The target is a helix-turn-helix transcriptional regulator from Mesorhizobium.

Target sequence: MRARFDQSRIVFQGNGEGGLGLKFIWEISGGRKMPGDDGPPGAVSGTNPARQPLLDVKGGLSVRSARKVQEFLNENFSRKLALAEMAAVCGFSSYHFVRAFSKTFGMPPHQYVLDLRLDFAERLLADSRMTIADIAHLSGFSSQSHFTTMMKKYRQVTPMQARLTKFNAKIR

Starting minibinder sequence: SPLKELIRRLWELDEEFMLKIEAVVRAEWKGKITEEEAERIANIYSKEYEKRMRRIIREFEEELKKEQ

Computed backbone of the complex, before any changes:
Amino acid sequence: MRARFDQSRIVFQGNGEGGLGLKFIWEISGGRKMPGDDGPPGAVSGTNPARQPLLDVKGGLSVRSARKVQEFLNENFSRKLALAEMAAVCGFSSYHFVRAFSKTFGMPPHQYVLDLRLDFAERLLADSRMTIADIAHLSGFSSQSHFTTMMKKYRQVTPMQARLTKFNAKIR
Amino acid sequence: SPLKELIRRLWELDEEFMLKIEAVVRAEWKGKITEEEAERIANIYSKEYEKRMRRIIREFEEELKKEQ
């Protein structure tokens, strides 16, 4: 039994940034992709102006790297993503990644991911009867408490307030 | 549970690491350190992060053995 448990997939084997081992551990620890069609709806559109890259910025990501990491984040935001894992998509150290990403997108990587998660969660709050706890976990938050705190901070409402406002608007 | 504790510790470690790297980037942009100094400091933080990650994983594996 224990030998068949995925203990070998927990072993750290990275070469300094720990990218591969970290990615695996993070994937099994909480992340979940939406079934079908390879990712959250709307994340593939890339139309949110707040998350559009500033290309050709000195010291920013190249066009290819910006596109590659943006696609990666759009497909994977609903699971825990380590900084080193995101940086590895571009072949960068964590320092070079944060520096270049922030110049390109105007926000650090963790804030970009948080914004994706909150957008996705808001759609689920509006369009489903899922519990707040389930929406938090499906959106990539470590807990309902963390989700509520982040939504209050960045959207100025609790998840329940957002649901009740949108639910009442739909009924009318 | 040991898995829930592992997840909690890994998320806390990664959040701390992200904040440290962001602070180094900000210090460089404010002119408080050079880019070369910032990269050197960030490499130290990265090595500490990896060391703590390995320790957390090792302790989780040891906790699983106790429950056999």

Every structure here is predicted, and every verdict on binding is computed from those models rather than measured.

The first mutant, p.Glu28Met, replaces a binder glutamate that hydrogen-bonds to the target's Tyr95 and forms a salt bridge with its Arg99. The modelled interaction gets weaker, so the starting design remains the current lead. The binder docks differently, and Met28 finds no lasting partner, probably because a neutral, greasy side chain cannot supply those polar bonds.

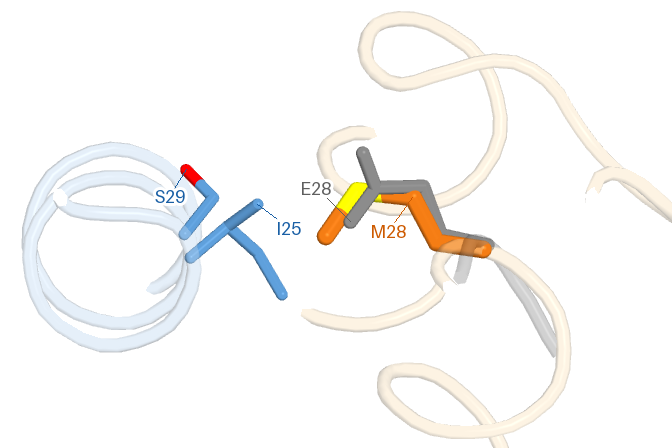
The p.Glu28Met site, old binder overlaid on the new pose, with the old side chain gray, the new one orange and target Ile25 and Ser29 blue. In every panel, a dashed line is a polar contact in that particular model; the description keeps to bonds found in a majority of the models.

In the binder's second helix, p.Glu61Phe changes a residue that grazes target Gln7 and Val11. It scores level with the current lead and is set aside. Binder Phe61 and Phe60 now meet target Phe5, and binder Leu10 reaches target Leu22, so extra hydrophobic contact does not automatically help.

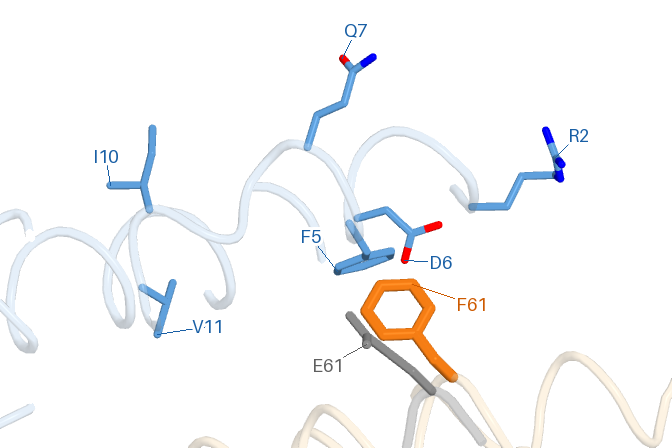
The p.Glu61Phe site with target Phe5, Gln7 and Val11.

The pair p.Ala42Gln/p.Ser46Asn alters an alanine resting against target Tyr95 and a serine skimming target Gly16 and Glu17. It badly underperforms in silico and is dropped. The binder cannot be placed reliably, leaving its new contacts unknown. Glutamine may be too bulky beside Tyr95, but neither substitution is tested alone.

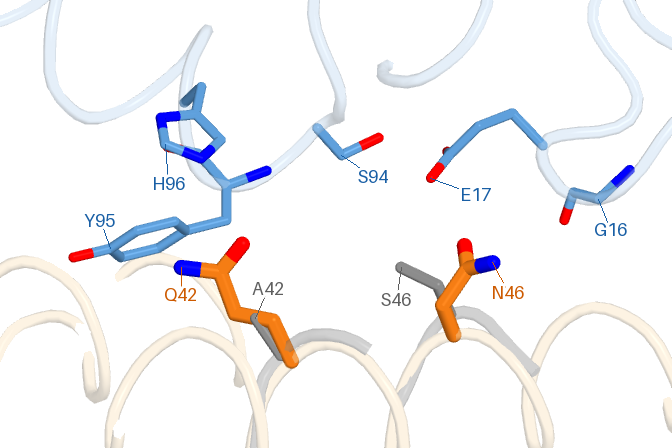
The p.Ala42Gln/p.Ser46Asn mutant overlaid on the earlier pose, with target Gly16, Glu17 and Tyr95.

With p.Glu35Val, the binder gives up another salt bridge to target Arg99. Predicted binding holds steady, and the current lead stays. In a shifted pose, valine only brushes target Tyr95 and Arg99, suggesting that this bridge matters less than the bonds made by binder Glu28.

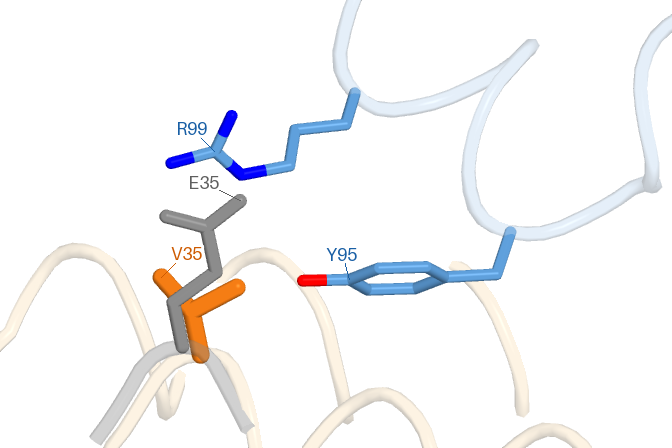
The p.Glu35Val site with target Tyr95 and Arg99.

Next, p.Trp11Asn/p.Leu19Met replaces a tryptophan lying against target Trp26, Lys80 and Ser142, and a leucine with no stable target contact. The modelled interaction gets stronger, making this the current lead. Asn11 keeps only Lys80, Met19 has no regular partner, and binder Glu22 gains target Val98 as the pose shifts. Shedding the large ring may let the first helix settle better, though the two substitutions cannot be separated.

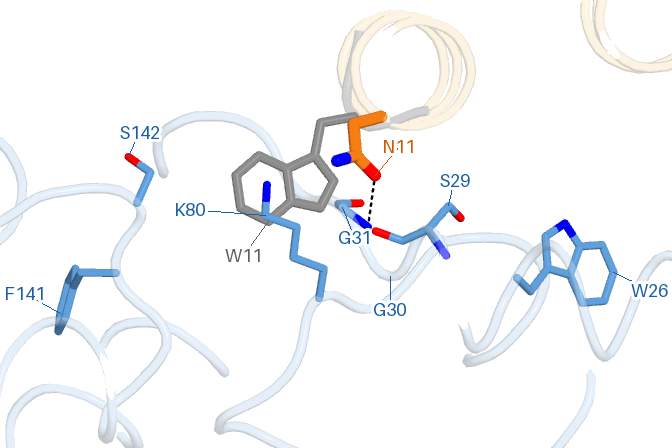
The p.Trp11Asn site with target Trp26, Lys80 and Ser142.

On that background, p.Glu15Ile/p.Trp29Lys changes a glutamate with no consistent target partner and a tryptophan leaning on target Lys103. The result is a computed tie, and neither substitution is kept. The binder moves, and neither new side chain holds a contact, hinting that the tryptophan is dispensable.

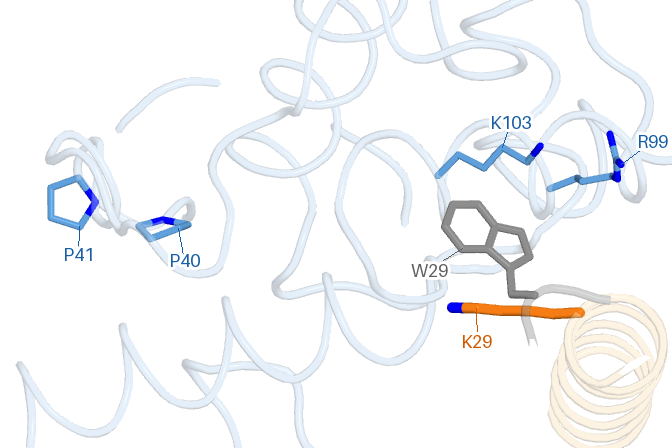
The p.Trp29Lys site with target Arg99 and Lys103.

The mutant p.Glu15Ile/p.Glu22Asp repeats the isoleucine and shortens binder Glu22, which touches target Val98, Pro108 and His110 and hydrogen-bonds to the histidine's backbone and side chain. It scores far below the current lead. Asp22 retains only Pro108, Ile15 remains unengaged, and binder Asp14 loses target Ala82 in the altered pose. The missing hydrogen bonds are a plausible cause.

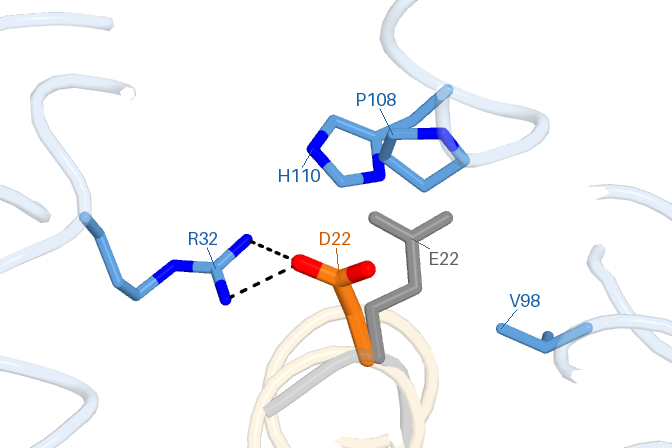
The p.Glu22Asp site in the double mutant, old binder overlaid on the new pose, with target Val98, Pro108 and His110.

Alone, p.Glu22Asp tests that same link to target His110. It is predicted to diminish binding, though less severely than the pair, and is discarded. The pose shifts, leaving aspartate just grazing target Val98 and Pro108. Since the charge is unchanged, glutamate's extra methylene probably provides the reach needed for His110.

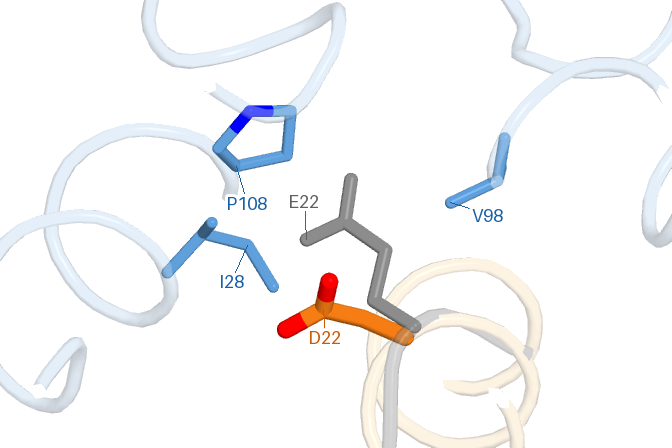
The lone p.Glu22Asp substitution, old binder overlaid on the new pose, with target Ile28, Val98 and Pro108.

Back in the second helix, p.Met53Val trims a methionine that contacts target Leu22. The modelled interaction is essentially unchanged, so the current lead stands. Valine loses Leu22, while a shift brings binder Glu22 against target Pro109. The methionine's contact looks expendable.

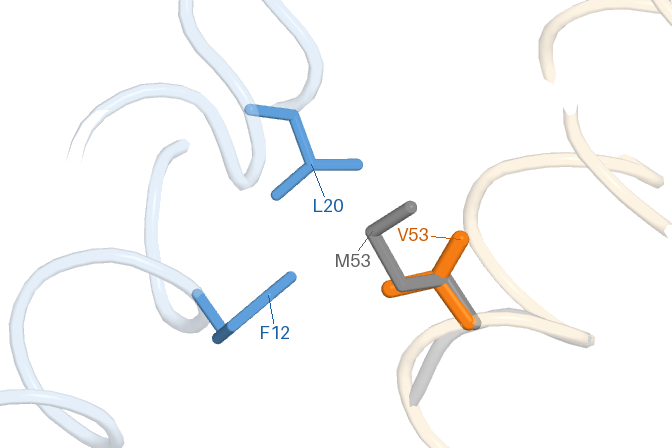
The p.Met53Val site, old binder overlaid on the new pose, with target Phe12 and Leu20.

The substitution p.Met53Arg swaps the same methionine, beside target Leu22, for a long, positively charged residue. This mutant outperforms in silico and becomes the current lead. Arg53 has no steady target partner, but the repositioned binder sets its Lys20 against target Leu22 and hydrogen-bonds its Arg26 to target Ser29. Valine also removed the methionine without benefit, so arginine seems to add something indirect that its own contacts do not explain.

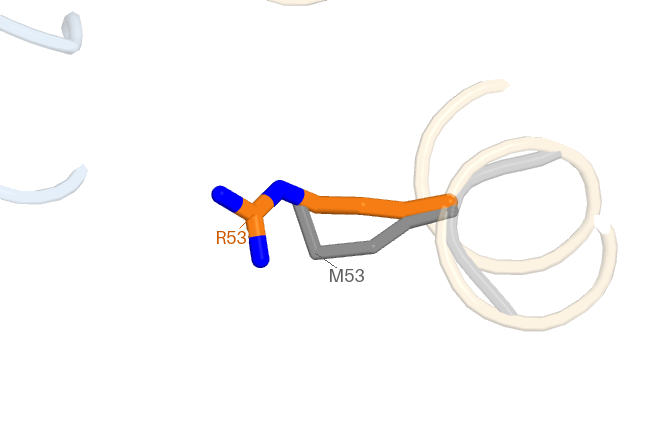
The p.Met53Arg site, old binder overlaid on the new pose, with no target residue near enough to draw.

In p.Lys32Glu/p.Arg40His, the outgoing residues are a loop lysine touching target Ile28 and an arginine skimming target Val11. The pair scores on a par with the current lead and is not adopted. Neither newcomer engages the target, binder Lys20 moves from target Leu22 to Phe12, and binder Arg26 leaves target Ser29. Those recently gained contacts apparently count for little.

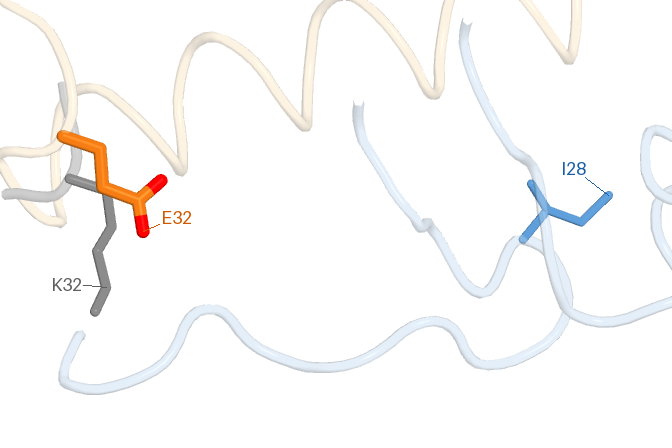
The p.Lys32Glu site with target Ile28.

The conservative p.Arg26Lys replaces the arginine that hydrogen-bonds to target Ser29 and touches target Lys33. Predicted binding hardly moves, and arginine stays. Lysine makes no lasting contact, and the shifted binder also loses contacts with target Leu22 and Ile28, again suggesting that this region contributes little.

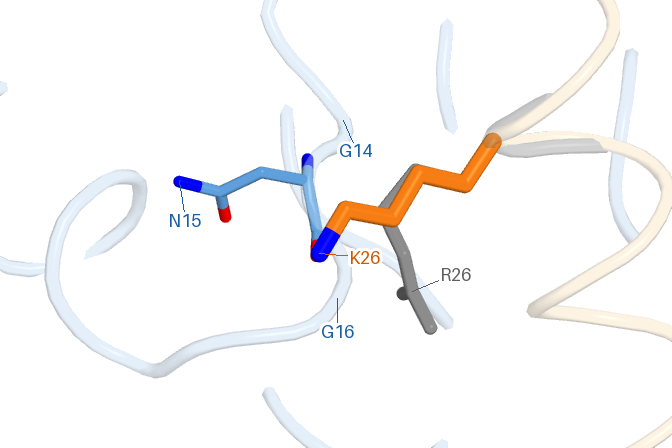
The p.Arg26Lys site, old binder overlaid on the new pose, with target Gly14, Asn15 and Gly16.

With p.Ile41Ser, a small polar residue replaces an isoleucine that sits against target Ile10. It matches the current lead in silico without displacing it. In the adjusted pose, binder Ser41 and Tyr45 hydrogen-bond to the backbone of target Leu20, which binder Ile33 also touches. The gains may simply offset the lost hydrophobic contact.

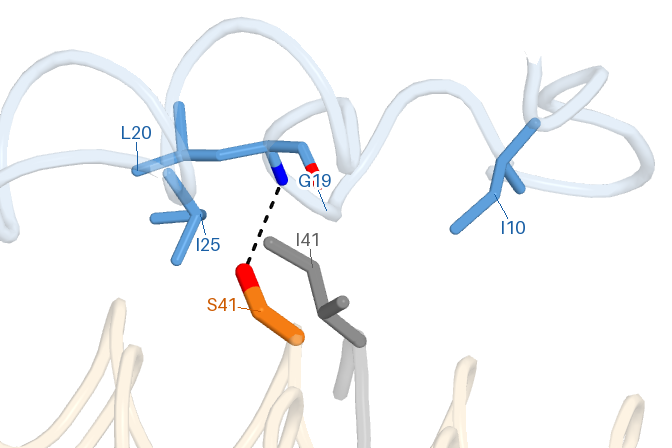
The p.Ile41Ser site with target Ile10 and Leu20.

Next door, p.Arg40Phe revisits the arginine that brushes target Val11. The modelled interaction is about as strong as before, and the substitution is left behind. The ring meets target Gln7 and Ile10, binder Glu37 forms a salt bridge with target Arg9, and binder Arg26 loses its hydrogen bond. This looks like an even trade.

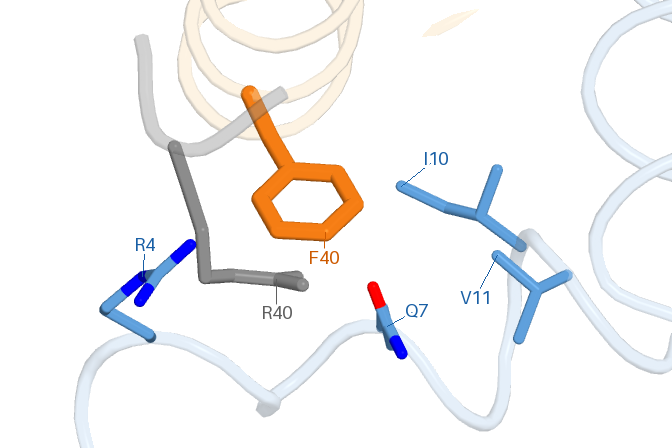
The p.Arg40Phe site with target Gln7, Ile10 and Val11.

The mutant p.Lys20Leu/p.Lys30Arg changes two lysines, the first touching target Leu22 and the second hydrogen-bonded to the backbone of target Ser29. It scores alongside the current lead, which is retained. Binder Leu20 nestles among target Leu20, Gly21, Phe24 and Ile25, while binder Arg30 and Arg9 form salt bridges with target Asp38 and Glu17, respectively. Contacts with target Ser29 disappear. This early stretch of the target seems to accept many arrangements without favoring one.

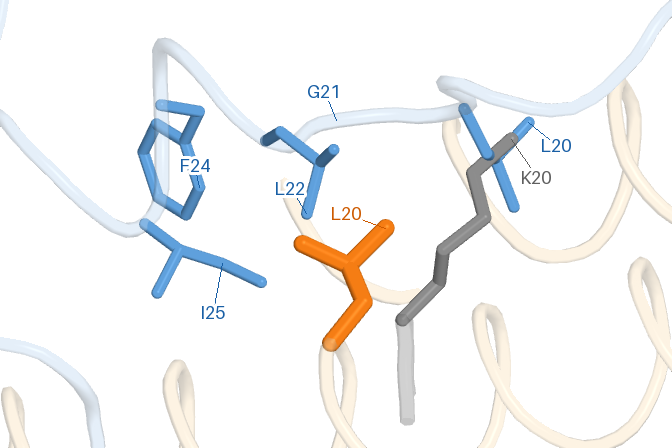
The p.Lys20Leu site with target Leu20, Gly21, Phe24 and Ile25.

At the end of the first helix, p.Trp29Phe shrinks an aromatic residue that now lies against target Ser102 and Lys103. It is predicted to boost binding and becomes the current lead. Phenylalanine keeps both partners and adds target Arg99, although binder Lys20 and Arg26 lose target Leu22 and Ser29 as the pose shifts. The smaller ring may fit this surface better than tryptophan while offering a flat face that the earlier lysine lacked.

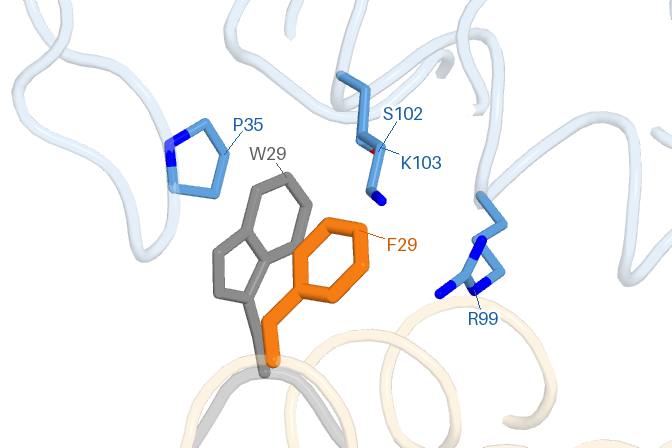
The p.Trp29Phe site, old binder overlaid on the new pose, with target Arg99, Ser102 and Lys103.

The substitution p.Leu10Met changes a leucine with no persistent target contact. Computed binding stays about the same, so leucine remains. Despite a shift in pose, methionine finds no partner either, which probably explains the tie.

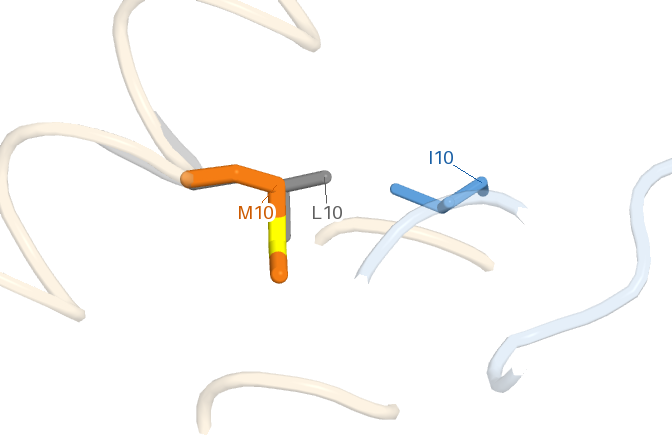
The p.Leu10Met site with target Ile10.

The best design overall carries p.Trp11Asn/p.Leu19Met/p.Trp29Phe/p.Met53Arg. It scores far above the starting design in silico, and its interface is predicted with confidence.

Final sequence: SPLKELIRRLNELDEEFMMKIEAVVRAEFKGKITEEEAERIANIYSKEYEKRRRRIIREFEEELKKEQ

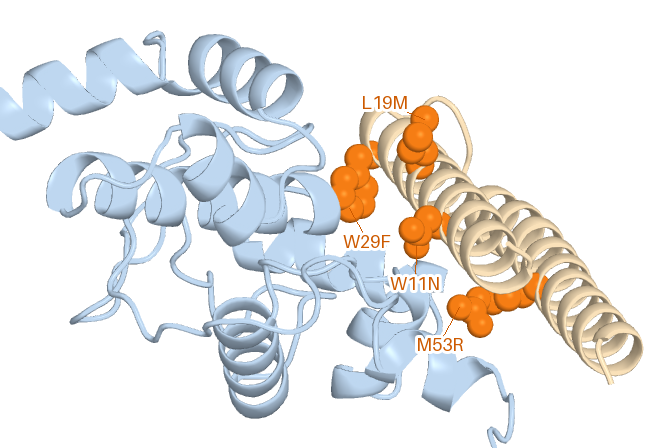
The final complex, with the target pale blue, the binder pale orange and side chains that differ from the start as orange spheres.

The predictions favor a binder whose first helix presents a hydrophobic stripe: Phe17, Met18 and Ile21 around target Leu83, and Val25 against target Tyr95, Val98 and Arg99. At binder position 29, phenylalanine is the best option tried. Two binder glutamates appear to anchor this stripe, with Glu22 reaching target His110 and Glu28 engaging target Tyr95 and Arg99. From the second helix, Ala38, Glu39 and Ala42 surround target Tyr95, and Glu39 hydrogen-bonds to target His96, while the salt bridge from binder Glu35 seems optional. The models also prefer Arg53 and the combination of Asn11 and Met19 in the binder, for less obvious reasons.

They argue against shortening binder Glu22, making Glu28 hydrophobic, or enlarging Ala42 and Ser46 together. They also give little reason to chase contacts with roughly the first forty target residues, which come and go between poses, usually without changing predicted binding.